The target is FAD assembly factor SdhE from Laribacter hongkongensis.

Target sequence: MPHHHELHRCLSEGPESGQGDRQHQGHDGHPGDLMMDSRYDRAARQRIRWHSRRGLLEMDLVLTRFLDRHFDTLGDEEMDAYVRLLELIDTEFLEIVNGKRDVDDPALQPLVDMLRAV

Starting minibinder sequence: GEREEEIYEIYYELERVKANIRRVRRMLRNGDPRYSRRDLILLLRYYKKYAKEYKRVLERLIRAA

This is the structural model for those sequences.
């Protein structure tokens, strides 16, 4: 299953680097949510949003709820976990979200719990 | 070349999200017992954002070719 191929393509084809549009200081939510030392700048966060559309309606609904409720307040470790989950193929990812498949890595479990609750 | 492949990939993704927009609009129009109206409206807003960004990327790639 070439999930890394699909993720690579999606990441490389995301929105432009974000220099034009925004990068102005008005983050919508919470000025303190993106601390100065975050490993995920605005461009990286936009690329991750870009890859959150999967094309499978049930999955896209879950990820859309998650993005709407939580994405802007994720810390770096939570974002690391989300990026790893986005590398899965859709059937595996949906099975995890629906509780039909478990993750063994404790680093992923808090993010999986959030996805299961949306 | 690589640019032509990128153009085809973005065009493919744009067409997929347009199809999903049509599907969600139909679900809103007809009602769907699996999904709340609020959730479908949220999804439609996100799909429209994706489509807009795919169009921008596609136009930039075509103009640069």
């Amino acid at each position: 299953m070439p999930h890394h191929h699909e993720l690579h393509r999606c990441l490389s084809e995301g929105p432009e680097s974000g220099q034009g549009d925004r990068q102005h200081q008005g983050h919508d939510g919470h000025p303190g949510d993106l601390m100065m030392d975050s490993r995920y700048d605005r461009a990286a966060r936009q690329r991750i949003r870009w890859h959150s559309r999967r094309g499978l309606l049930e999955m896209d609904l879950v990820l859309t709820r998650f993005l709407d409720r939580h994405f802007d307040t994720l810390g770096d470790e939570e974002m690391d976990a989300y990026v790893r989950l986005l590398e899965l193929i859709d059937t595996e990812f949906l099975e995890i979200v629906n509780g039909k498949r478990d993750v063994d890595d404790p680093a992923l479990q808090p993010l999986v719990d959030m996805l299961r609750a949306v | 070349g690589e640019r032509e492949e990128e153009i085809y990939e973005i065009y493919y993704e744009l067409e997929r999200v347009k199809a999903n927009i049509r599907r969600v609009r139909r679900m809103l129009r007809n009602g769907d017992p699996r999904y709340s109206r609020r959730d479908l409206i949220l999804l439609l807003r996100y799909y429209k954002k994706y489509a807009k960004e795919y169009k921008r990327v596609l136009e930039r790639l075509i103009r640069a070719a």

All structures and outcomes here come from computation, not from experiment.

## Variant 1

What does V17→A/Y46→Q/K55→R do to the starting binder?

It is predicted to be strongly deleterious. Binder V17 originally rests against target R53, and Y46 against target T64 and L67, while K55 has no stable partner. The variant cannot be placed reliably, so there are no new contacts to explain the result. The start remains the baseline, the design on which variants are built until one ranks higher.

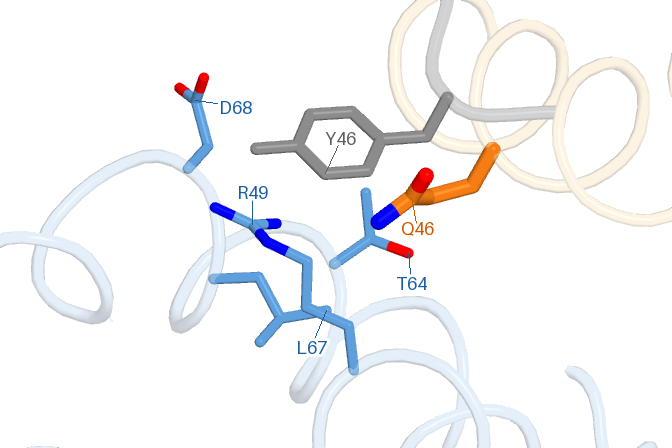
Y46→Q is shown with the old side chain in gray, the new in orange, and target R49, T64, L67 and D68 in blue. Here and below, any dashes link polar atoms that lie close in one sampled model; some don't hold up in repeat predictions, and the text doesn't count them.

## Variant 2

How does E6→R/Y46→V/Y54→W fare?

It ranks far lower. The binder shifts, and position 46 leaves target T64 and L67 for target R53. Binder W54 still meets target W50 but lacks the tyrosine's packing and hydrogen bond with target R53. Position 6 has no steady contact either way, so the tyrosine replacements are the likelier causes.

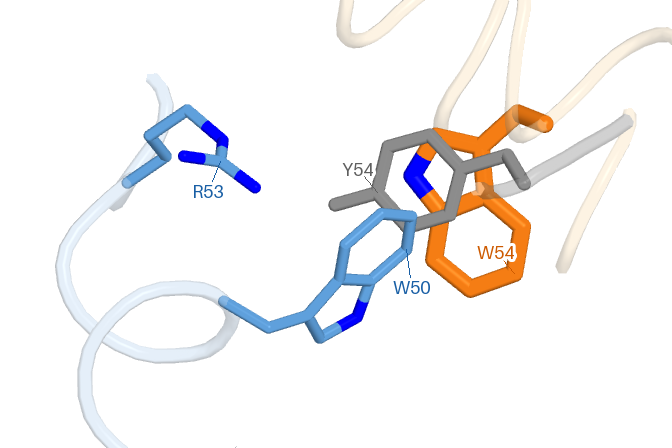
Y54→W is shown beside target W50 and R53.

## Variant 3

Is E6→W/E13→D/L42→V a better or poorer predicted binder?

It is poorer. Binder W6 reaches target R9 and C10, but D13 loses the salt bridge to target R53, and V42 gives up leucine's contacts with target T64, R65 and D68. Both shortened side chains may fall short of their partners.

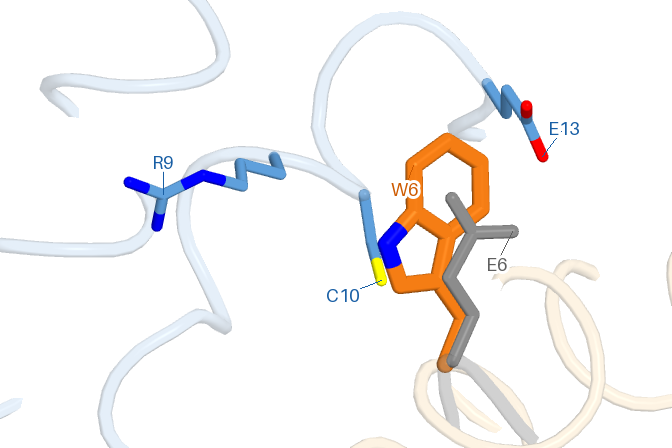
E6→W is shown with target R9, C10 and E13, the old binder overlaid on the new pose.

## Variant 4

What follows from N20→D/L42→I/V57→H?

The combination is predicted to be beneficial and becomes the baseline. In a shifted pose, binder D20 forms a salt bridge with target R53, where asparagine only grazed target G55 and D60. Binder H57 lies against target W50, which valine hardly reached, and binder E53 gains hydrogen bonds to target Q46 and W50. These gains plausibly outweigh reduced packing at I42, which only brushes target L61 and T64.

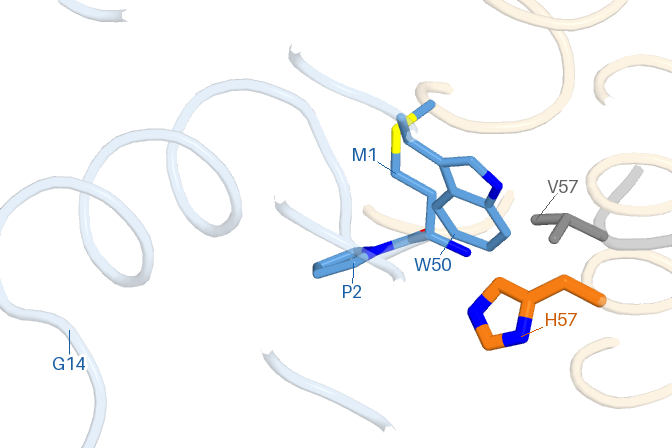
V57→H is shown with target M1, P2, G14 and W50.

## Variant 5

Where does E6→A/Y46→R/Y54→L rank?

It falls far below the new baseline. Binder R46 hydrogen-bonds to target T64 but loses the tyrosine's hold on target D68. L54 keeps target W50 and lets go of target R53, while position 6 stays unengaged. The pose also shifts, making the cost hard to assign.

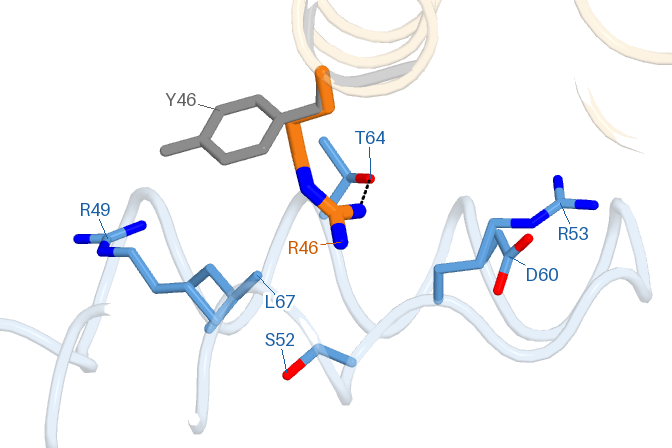
Y46→R is shown in an overlay with target residues including R53, D60, T64 and L67.

## Variant 6

What is the effect of Y46→Q/K48→R/K49→R?

This is a better predicted binder, and all three substitutions carry forward. Binder Q46 stays against target T64 while losing target D68, and positions 48 and 49 make no steady contact before or after. The benefit may be indirect: binder I42 settles onto target L61 and T64, and Y35 hydrogen-bonds to the backbone of target E58. Y46→Q also appears in variant 1, so the surrounding sequence evidently matters.

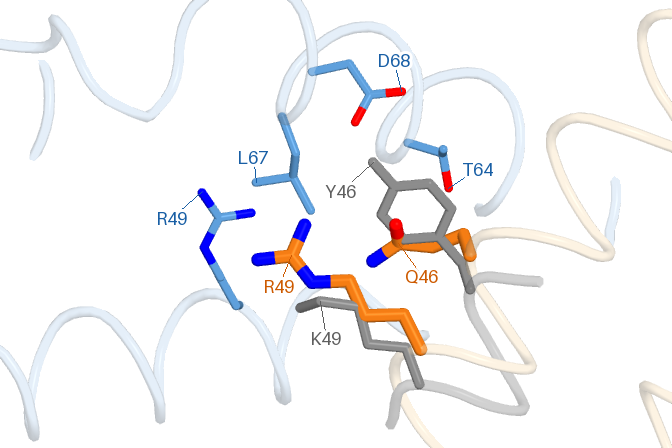
Binder Y46→Q and K49→R are shown with target R49, T64, L67 and D68.

## Variant 7

How does V17→A/Y35→F/Y50→I compare with this baseline?

It ranks lower. Binder Y50 lies against target R49, W50 and R53 and hydrogen-bonds to the R49 backbone, whereas isoleucine retains only R53. Binder A17 scarcely reaches that arginine, and F35 keeps its packing but loses the bond to target E58. Thinner coverage around target W50 and R53 is a likely cause.

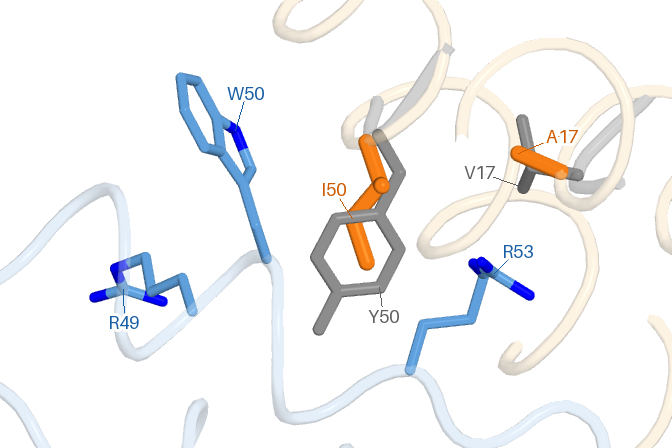
Y50→I and V17→A are shown in an overlay with target R49, W50 and R53.

## Variant 8

What happens with E13→T/V17→A/Y54→L?

The set is predicted to be strongly deleterious. Each substitution withdraws something from target R53: the salt bridge from binder E13, most of the packing from V17, and both packing and a hydrogen bond from Y54. Their combined loss probably explains the drop.

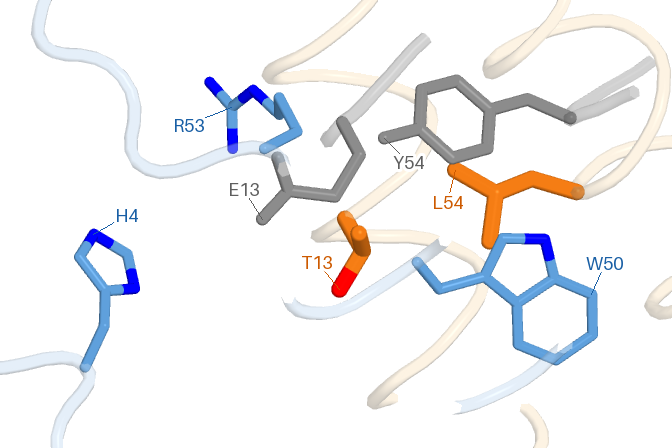
Y54→L and E13→T are shown with target H4, W50 and R53.

## Variant 9

Does R23→L/Q46→N/R49→E change the ranking?

Yes, it ranks lower. Binder L23 only skims target L57, which the longer arginine covered. N46 adds a hydrogen bond to target T64, and binder position 49 remains without a partner. As the pose shifts, salt bridges from binder E6 to target R47 and from binder E13 to target R53 disappear, perhaps outweighing the new bond.

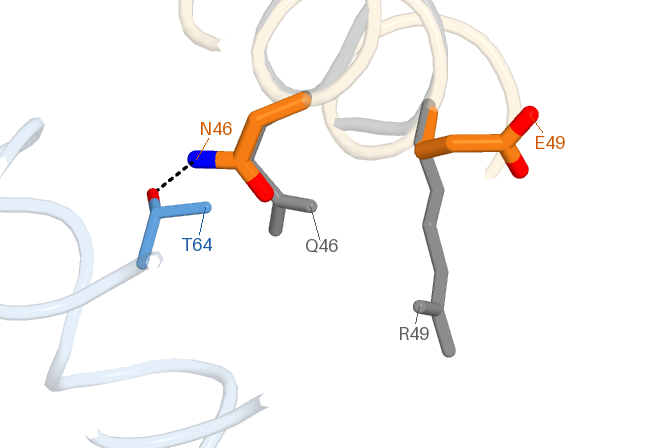
Binder Q46→N and R49→E are shown in an overlay with target T64.

## Variant 10

What comes of E5→P/Y50→F/E53→P?

It is a much poorer predicted binder. Lacking the hydroxyl, binder F50 loses the backbone bond to target R49 and keeps only target R53. Binder P53 forfeits the hydrogen bonds to target Q46 and W50. Position 5 has no steady contact, but both prolines sit in helices and may distort them.

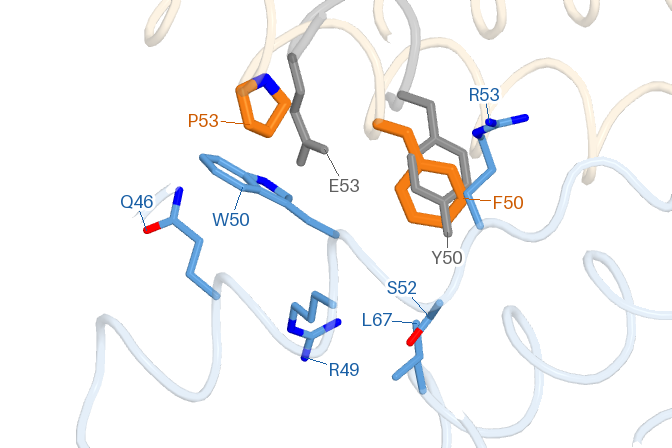
Y50→F and E53→P are shown with target residues including Q46, R49, W50 and R53.

## Variant 11

How does the binder respond to E6→D/I42→L/L43→Y?

It ranks far lower. Binder D6 trades the salt bridge with target R47 for contact with target C10, and L42 leaves target L61 to lie along T64, R65 and D68. Y43 meets the same target residues as leucine (L57, D60 and L61), but its bulk may drive the accompanying shift in pose.

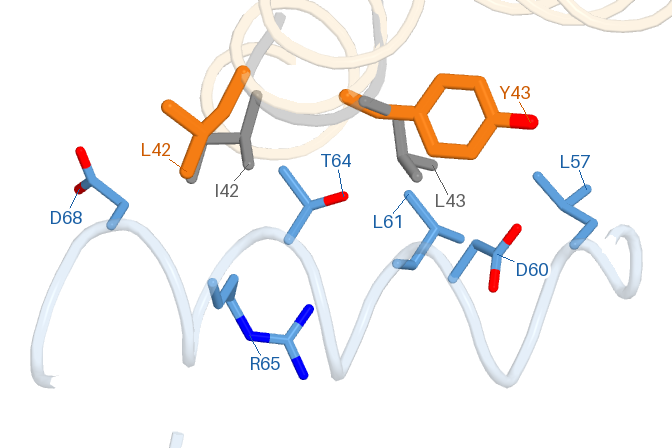
L43→Y and I42→L are shown in an overlay with target L57, D60, L61, T64, R65 and D68.

## Variant 12

What should we expect from E5→Q/D20→S/Y54→F?

It is predicted to be neutral, and the baseline stays. In this baseline, binder D20 sits near the like-charged target D60, and serine removes that pairing. F54 keeps target W50 but loses target R53, while Q5 just grazes target R9. Relief of repulsion may offset the lost contact, or both may matter little.

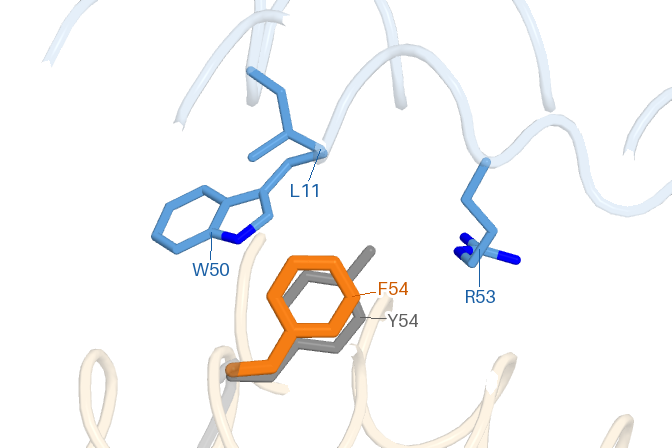
Y54→F is shown in an overlay with target L11, W50 and R53.

## Variant 13

Where does I10→T/Y35→F/D39→E land?

It ranks about level and is not kept. Binder E39 preserves aspartate's packing against target L61 and salt bridge to target R65, and T10 loses only a glancing contact with target W50. F35 lies against target L57 and E58 without the backbone bond, suggesting that this hydroxyl is dispensable.

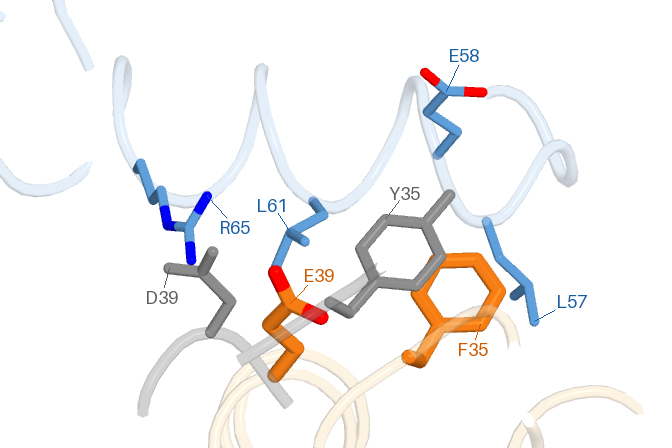
Y35→F and D39→E are shown with target L57, E58, L61 and R65.

## Variant 14

What does I10→R/L43→Q/Y54→K do?

It is predicted to be strongly deleterious. The binder adopts a different pose, with Q43 leaving target L57, D60 and L61 for target I89 and D90. Neither R10 nor K54 finds a stable partner. Putting polar side chains in place of those that covered greasy surfaces may undermine the original site.

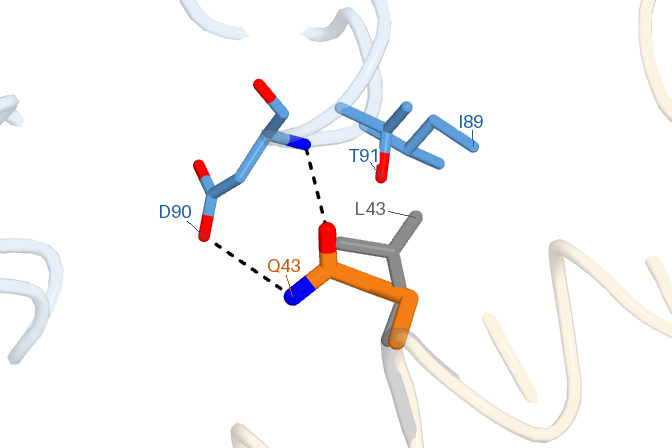
L43→Q is shown in an overlay with target I89, D90 and T91.

## Variant 15

How does L43→I/Y50→P/E53→L turn out?

It is a far poorer predicted binder. Binder I43 loses target L61, P50 retains only a faint touch on target W50, and L53 drops the hydrogen bonds to target Q46 and W50. Proline may also bend the binder's second helix, which carries all three positions.

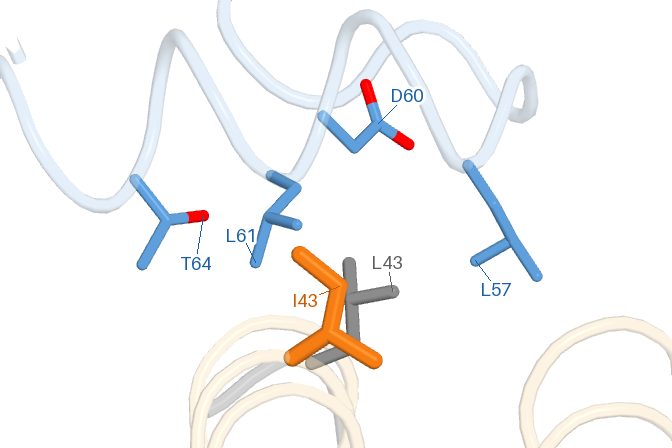
L43→I is shown in an overlay with target L57, D60, L61 and T64.

## Variant 16

What is predicted for E5→V/I42→Y/Y54→Q?

The effect is predicted to be neutral, leaving the baseline unchanged. Binder Y42 lies against target T64 and R65 and hydrogen-bonds to target D68 and the T64 backbone, but leaves target L61. Q54 keeps target W50 without R53, and V5 brushes target R9. Gains and losses appear to balance.

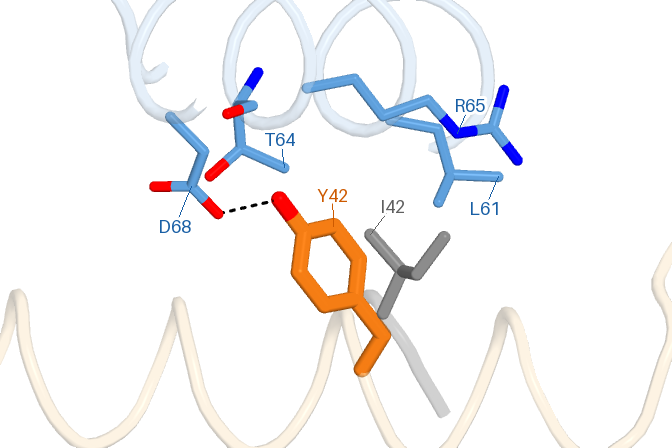
I42→Y is shown with target L61, T64, R65 and D68.

## What the predictions favor

The best design is variant 6, which ranks far above the start and carries N20→D/L42→I/Y46→Q/K48→R/K49→R/V57→H.

Final sequence: GEREEEIYEIYYELERVKADIRRVRRMLRNGDPRYSRRDLIILLRQYRRYAKEYKRHLERLIRAA

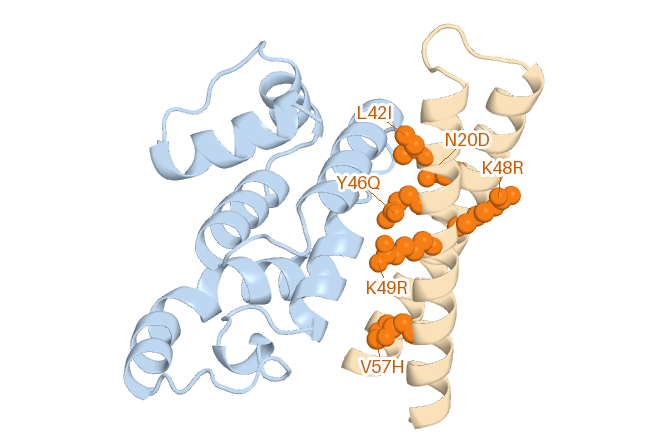
The final complex is shown with the target in pale blue, the binder in pale orange and the substituted side chains as orange spheres.

The predictions favor a binder that covers two target patches, although every variant combines substitutions, so individual roles are inferred. Around target W50 and R53, they favor binder E13 for its salt bridge, V17 and H57 for packing, Y50 for its ring and hydroxyl, and E53 for hydrogen bonds. Position 54 can accept phenylalanine or glutamine, though variants with leucine, tryptophan or lysine there rank far lower.

Along target L57 to R65, they favor binder leucine at 43, a long side chain at 23, an aromatic ring at 35 and an acid at 39, with isoleucine or tyrosine at 42 and glutamine at 46. Binder M27 and Y47 also contact this patch but are never varied.

The changes to avoid, on these predictions, are prolines within the helices, bulky or polar replacements for binder L43, loss of binder Y50, and removal of several contacts with target R53 at once.